Target, a DUF427 domain-containing protein from Alphaproteobacteria: MQGGKQPGPDHPITLEPTNSKVIVRIGSTIVAESSDALLLRETSHQPVFYIPRSDVMMDCLKRSATRTHCPYKGDASYFSVDGGTKDIAWSYVDPFDHMNAIKAYLAFYPDRVDAIETVPM

Starting binder: GKNLLDEDLEKYLLILYDKDGDILLVMPLDTAEEQLKNDPEYKEVMKIFKLLLKGKEISKEDVKTVVRIFRKMGYYIDKDDVRIEIVKK

The two are predicted to dock like this:
Amino acid sequence: MQGGKQPGPDHPITLEPTNSKVIVRIGSTIVAESSDALLLRETSHQPVFYIPRSDVMMDCLKRSATRTHCPYKGDASYFSVDGGTKDIAWSYVDPFDHMNAIKAYLAFYPDRVDAIETVPM
Amino acid sequence: GKNLLDEDLEKYLLILYDKDGDILLVMPLDTAEEQLKNDPEYKEVMKIFKLLLKGKEISKEDVKTVVRIFRKMGYYIDKDDVRIEIVKK
């Protein structure tokens, strides 16, 4: 999507490939497993793994009506556990062009899942 | 079961606007209530939501409380000067 604020020295955002497999668990279920996650670092925030949608068990999730706007990334859509915990993950389906690397990727709240683990590759 | 608002929460949306009228956050009211259930400020925030459901004005301090709590819950809100509404779907 066109527009949005560009990251810069006053609000840095970086994206890096991981050298690890990222695994997200809810109970005994692996809801995401990826060797292609991106690690997003943003000023004043903890680092966040963004996971390709193809590596997420989307059938376990239901789209929420929750929406937020980030002036740097765009509009976030939210996902809940189907029949369970609400708003456990978010995704920028159509981010601003400078954030296209995370387009449609999912990120998970660490405190709303049972684990987000990394395994060295 | 019964909630402190004594309303069918799934019929309502919580909406935060910036000073220009642009939407910062939209959330189903039942989602908002669930996120707050274990927060020590749950009862205070439910009183604020009750005023909004009745269409009453809330104080600047009440607005700051809502914004702070939603940021604590991990939702992106980059403005402090926010107008808050609860509307029926």

All structures and binding effects described here are computed predictions, and none has been measured.

## Mutant 1

Q: In the starting binder, the first incumbent, Asp30 grazes target Lys86 and Tyr76 packs against target Cys70 and Pro71. What do D30N and Y76I do?

A: The mutant ranks far lower, with no reliable pose. Losing either the charge or the ring could be responsible.

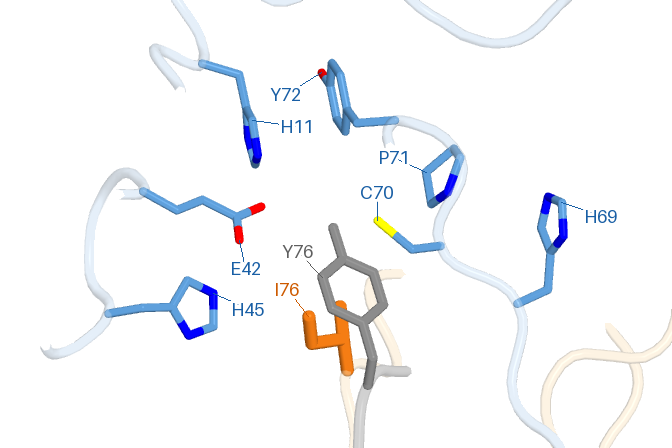
Y76I overlaid on the earlier pose, with the old side chain gray, the new one orange and target residues, including Cys70 and Pro71, blue. These views use one predicted model apiece and draw its polar contacts as dashes; only those that persist from model to model count as bonds in the text.

## Mutant 2

Q: Binder Pro28 rests on target Ala65 and Thr66, while Gln35 hydrogen-bonds to target Arg112 and the Lys86 backbone. How do P28Y and Q35T fare?

A: They are computed to be unfavorable. Tyr28 keeps only Ala65, and Thr35, probably too short for those bonds, just brushes Arg112.

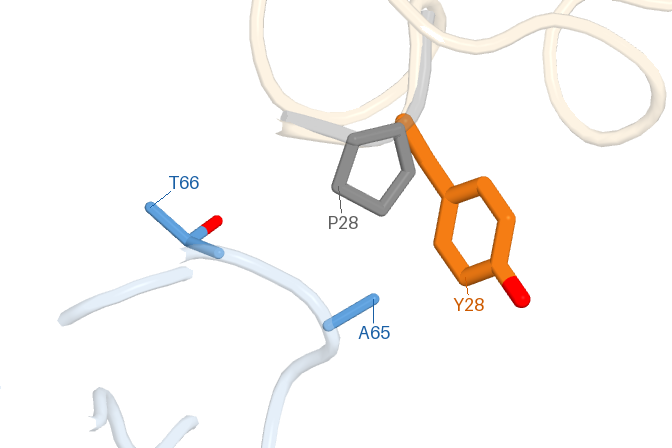
P28Y beside target Ala65 and Thr66.

## Mutant 3

Q: Binder Ile23 grazes target His69, Gln35 bonds to target Lys86 and Arg112, Ile77 has no lasting contact, and Asp78 touches target Pro71. What about I23E, Q35H, I77V and D78Y?

A: This mutant ranks higher and becomes the incumbent. Glu23 forms a salt bridge with target Arg67, His35 packs on Lys86 and Arg112 while bonding to the latter, and Tyr78 covers His69 and Pro71. Val77 stays uninvolved. Charge pairing and ring packing may both contribute.

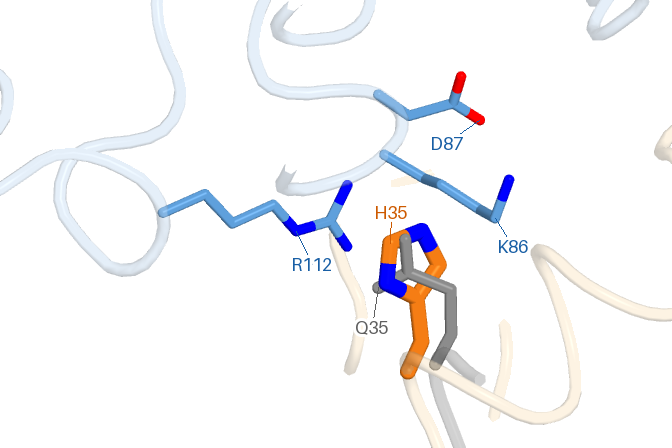
Q35H near target Lys86, Asp87 and Arg112.

## Mutant 4

Q: Binder Pro28 lies against target Ala65 and Thr66, and binder Tyr78 against target His69 and Pro71. What follows from P28Y with Y78S?

A: The pair is predicted to be severely damaging, leaving no trustworthy pose. Both P28Y mutants rank lower, which casts suspicion on it, though serine also removes a packing ring.

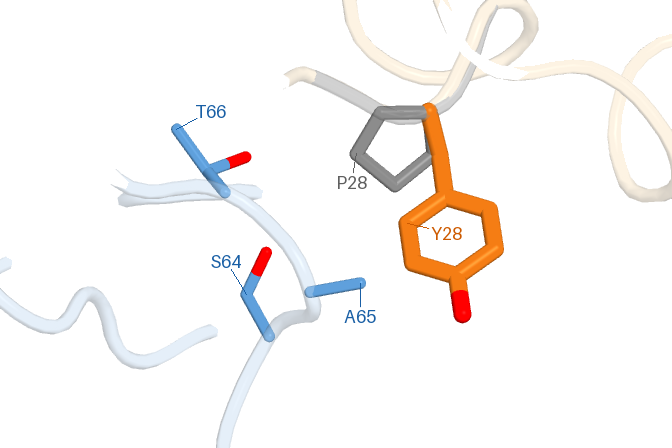
P28Y overlaid on the earlier pose, near target Ser64, Ala65 and Thr66.

## Mutant 5

Q: Binder Val26 packs on target Arg67 and pairs with its backbone, while the Met73 backbone bonds to target Arg112. What do V26L and M73I bring?

A: They are computed to be favorable and are carried forward. Both positions keep their contacts. Elsewhere, binder Glu23 adds packing on Arg67, His35 bonds to the target Lys86 backbone, and binder Tyr78 shifts from target His69 to Cys70, while Tyr76 leaves Cys70 and Pro71. The gain may reflect subtly better seating.

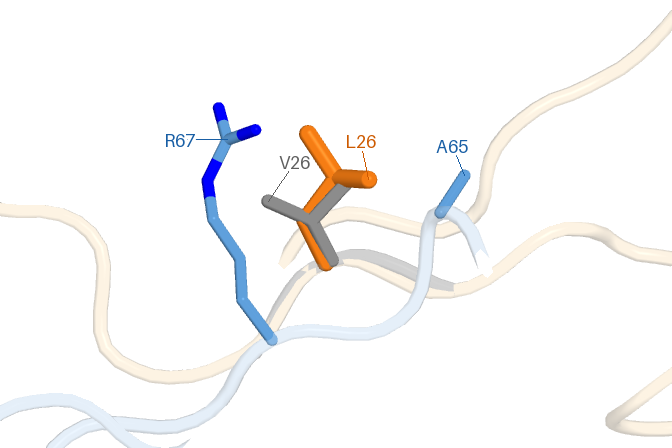
V26L beside target Ala65 and Arg67.

## Mutant 6

Q: Binder Leu24, Leu25 and Leu26 run alongside target His69, Thr68 and Arg67, and Thr31 touches target Lys86 and Asp87. How do L24S, L25F, L26Q and T31N compare?

A: The mutant ranks lower. Strand pairing survives, Phe25 still meets Thr68, Gln26 adds hydrogen bonds, and Asn31 bonds to target Ser64, Thr66 and Asp87. Packing on Arg67 is lost, however, and new polar bonds may not repay the cost of shedding water.

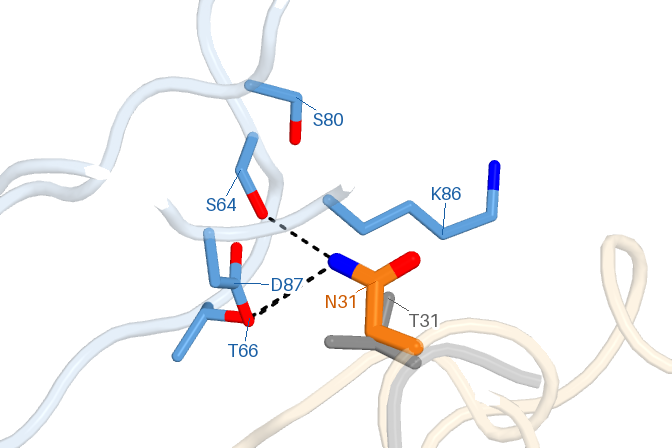
T31N among target Ser64, Thr66, Lys86 and Asp87.

## Mutant 7

Q: Binder Ile73 bonds to target Arg112 through its backbone. Tyr75 packs among target Thr66, Tyr78, Asp87 and Arg112, hydrogen-bonding to the last two. What happens with I73Y and Y75W?

A: They are predicted to be damaging. Tyr73 keeps the backbone bond, but Trp75 retains only packing on target Tyr78 and Arg112, and binder His35 loses its Arg112 bond. The bulkier ring, lacking a hydroxyl, probably fits this polar niche poorly.

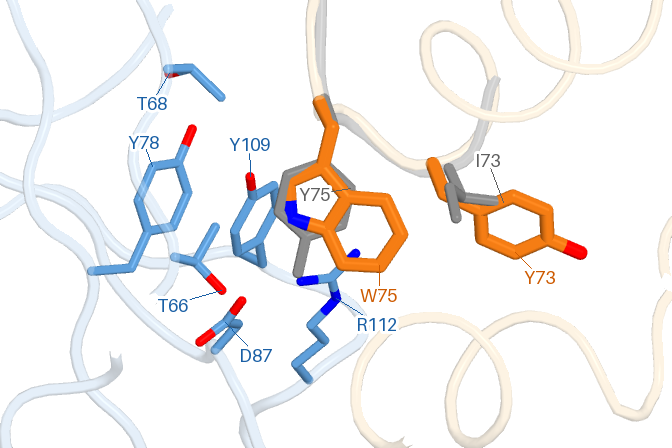
Y75W and I73Y near target Tyr78, Asp87 and Arg112.

## Mutant 8

Q: Binder Leu25 and Met27 cover target Thr68 and Thr66, while Thr31 and His35 engage target Lys86, Asp87 and Arg112. What comes of L25E, M27N, T31L and H35E?

A: The mutant ranks far lower and cannot be placed with confidence. Making the strand's hydrophobic face polar is one plausible cause.

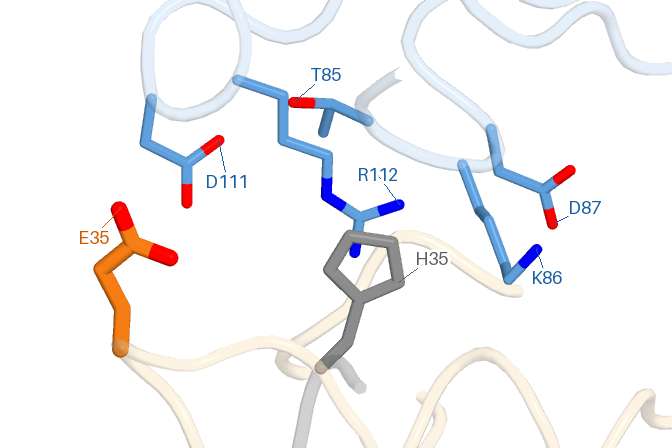
H35E overlaid on the earlier pose, near target Lys86, Asp87 and Arg112.

## Mutant 9

Q: Binder Leu25 touches target Thr68, and the Ile73 backbone bonds to target Arg112. What is the effect of L25H and I73S?

A: It is computed to be strongly unfavorable. Both contacts persist, so they do not explain the drop. Losing two hydrophobic side chains might weaken the binder's own packing.

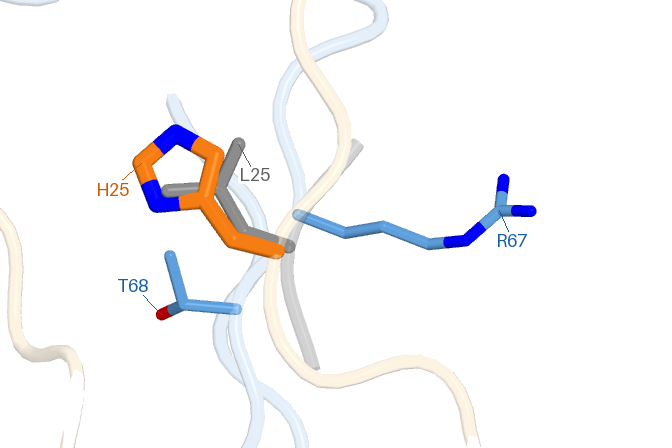
L25H beside target Arg67 and Thr68.

## Mutant 10

Q: Binder Glu23 pairs with target Arg67, Asp30 and Glu34 engage target Lys86, and His35 bridges Lys86 and Arg112. What about E23M, D30N, E34K and H35N?

A: The mutant ranks lower and adopts a different pose. Met23 meets target Phe49, Ile116 and Thr118, and the other three lose steady contact. Removing acids that face basic residues likely undermines the original placement.

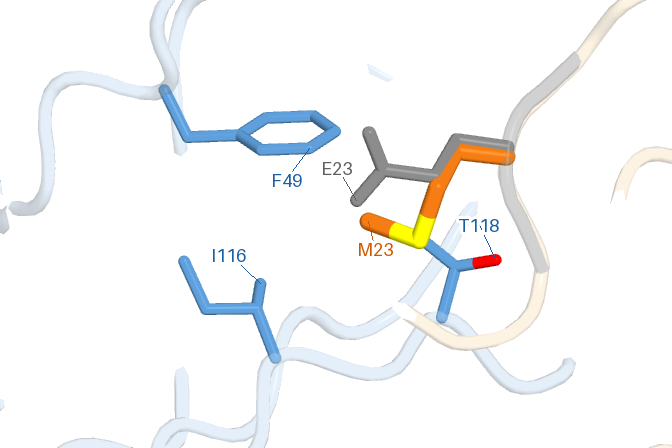
E23M near target Phe49, Ile116 and Thr118, with the old binder overlaid on the new pose.

## Mutant 11

Q: Binder Glu23 pairs with target Arg67, Pro28 covers target Ala65 and Thr66, Thr31 touches target Lys86 and Asp87, and Tyr75 bonds to Asp87 and Arg112. How do E23S, P28A, T31V and Y75H do?

A: The set is predicted to be damaging. Ser23 trades the salt bridge for hydrogen bonds, Ala28 disengages, and His75 loses the Asp87 bond and some packing, while Val31 keeps its contacts. Shorter side chains seem to leave the interface underfilled.

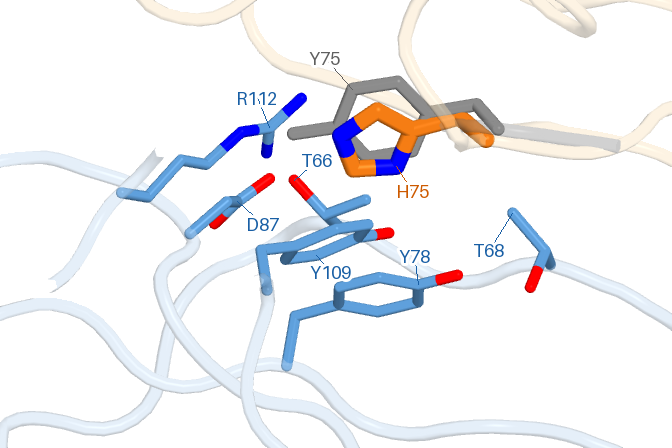
Y75H near target Tyr78, Asp87 and Arg112.

## Mutant 12

Q: Binder Leu24 and Leu26 pair with the backbone of target His69 and Arg67, and Leu26 also packs on Arg67. What do L24Y and L26R do?

A: They are predicted to be tolerated, ranking about level with the incumbent, which stays. Some packing on target Arg67 and Thr68 goes, but both backbone bonds remain and presumably matter more.

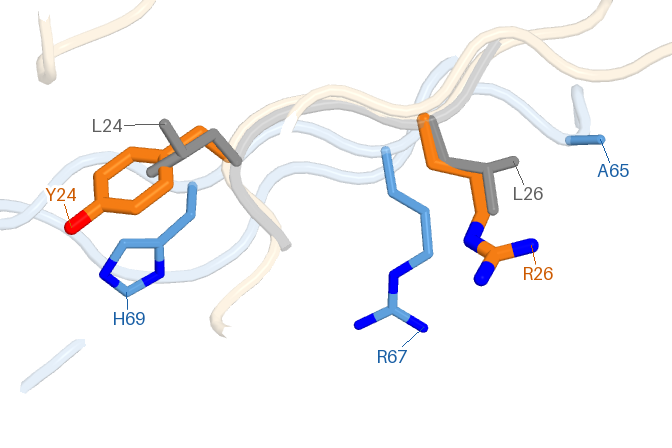
L26R and L24Y beside target Arg67 and His69.

## Mutant 13

Q: Binder Leu24 pairs with target His69, and binder Tyr78 rests on target Cys70 and Pro71. How do L24H and Y78V fare?

A: They are computed to be unfavorable. His24 adds a bond to the His69 backbone, but Val78 loses contact and binder Tyr75 slips off target Thr66 and Asp87. Valine may be too small to replace the ring.

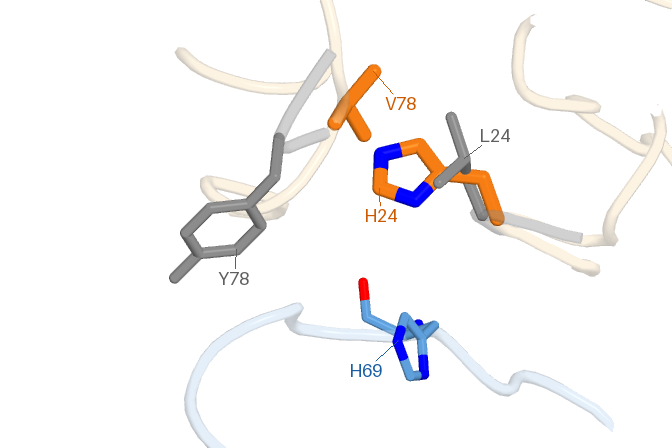
Y78V and L24H with target His69, the old binder overlaid on the new pose.

## Mutant 14

Q: Binder Glu23 forms a salt bridge with target Arg67, and binder Tyr78 covers target Cys70 and Pro71. What follows from E23K and Y78F?

A: The ranking is essentially unchanged, and the incumbent stays. Lys23 only brushes target His69, while Phe78 extends its packing to target Tyr72. Either the salt bridge is dispensable or the ring compensates.

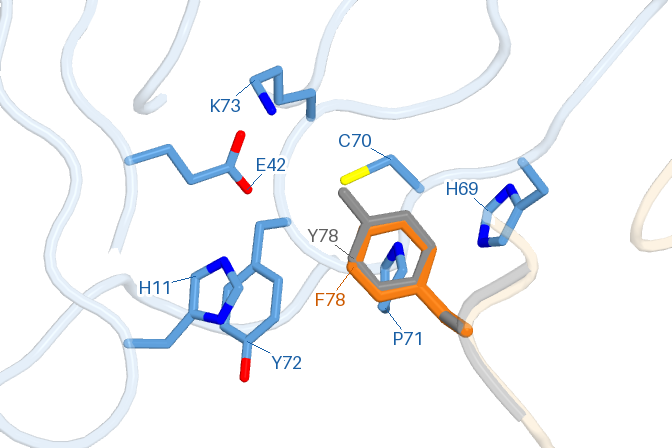
Y78F near target Cys70, Pro71 and Tyr72.

## Mutant 15

Q: Binder Leu26 lies on target Arg67, His35 bonds to target Lys86 and Arg112, and binder Leu53 and Thr65 have no lasting target contact. What about L26R, H35N, L53A and T65L?

A: This mutant ranks lower. Arg26 keeps its position's contacts, but Asn35 loses its bonds and Glu23 its salt bridge. Since L26R was tolerated earlier, H35N is a likelier cause, although Ala53 and Leu65, still off the interface, could disturb the fold.

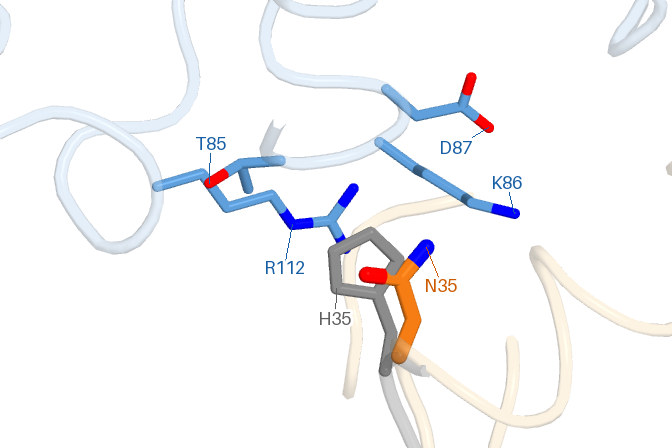
H35N near target Lys86, Asp87 and Arg112.

## Mutant 16

Q: Binder Leu26 packs on target Arg67, and His35 hydrogen-bonds to target Lys86 and Arg112. What happens with L26E and H35F?

A: They are predicted to be highly damaging. Glu26 keeps only the backbone pairing and forms no salt bridge. Phe35 packs on both partners, but its ring cannot make histidine's hydrogen bonds, a probable cost.

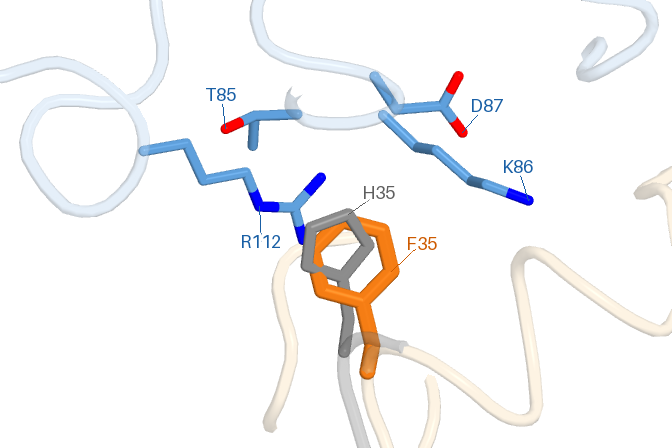
H35F near target Lys86, Asp87 and Arg112.

## Mutant 17

Q: Binder Glu23 pairs with target Arg67, and the Gly74 backbone bonds to target Tyr109. What do E23N and G74A do?

A: The mutant ranks far lower. Asn23 only skims target His69, and Ala74 loses the Tyr109 bond. Because E23K gave up the salt bridge in a tolerated mutant, suspicion falls on alanine, which may not suit this loop's shape.

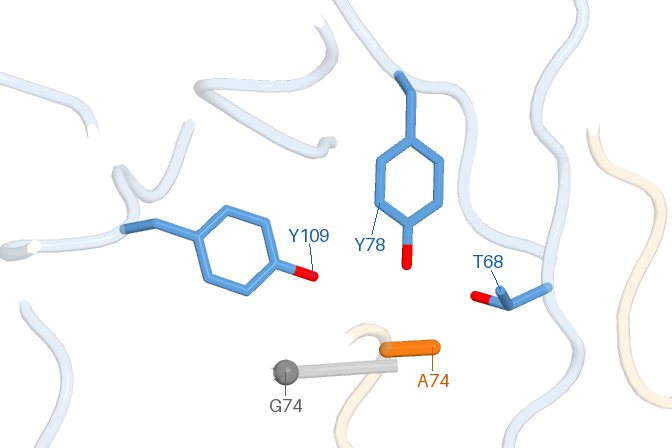
G74A near target Thr68, Tyr78 and Tyr109.

## What the target wants

Mutant 5 is the best design and ranks far higher than the start, with a confidently predicted interface. It carries I23E, V26L, Q35H, M73I, I77V and D78Y.

Final binder: GKNLLDEDLEKYLLILYDKDGDELLLMPLDTAEEHLKNDPEYKEVMKIFKLLLKGKEISKEDVKTVVRIFRKIGYYVYKDDVRIEIVKK

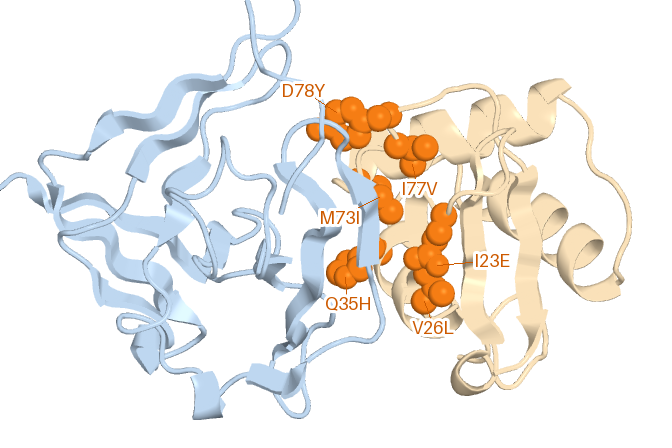
The final complex, with the target pale blue, the binder pale orange and side chains changed from the start as orange spheres.

The predictions favor a binder strand whose backbone at positions 24 and 26 pairs with target His69 and Arg67. Those two side chains have some freedom, while hydrophobic Leu25, Met27 and Pro28 appear suited to covering target Thr68, Thr66 and Ala65.

Around target Lys86 and Arg112, they favor binder acids at 30 and 34 and a histidine at 35 that both packs and hydrogen-bonds. In the binder's loop, they favor Gly74 bonding to target Tyr109, Tyr75 bonding to target Asp87 and Arg112, and an aromatic ring at 78 over target Cys70 and Pro71. Binder Glu23 complements Arg67 but seems replaceable.

The predictions argue against polar residues at binder position 25, tyrosine at 28, short or purely hydrophobic side chains at 35, replacing Gly74 or Tyr75, and shrinking the ring at 78. Every mutant combines several mutations, so each single-position preference remains an inference.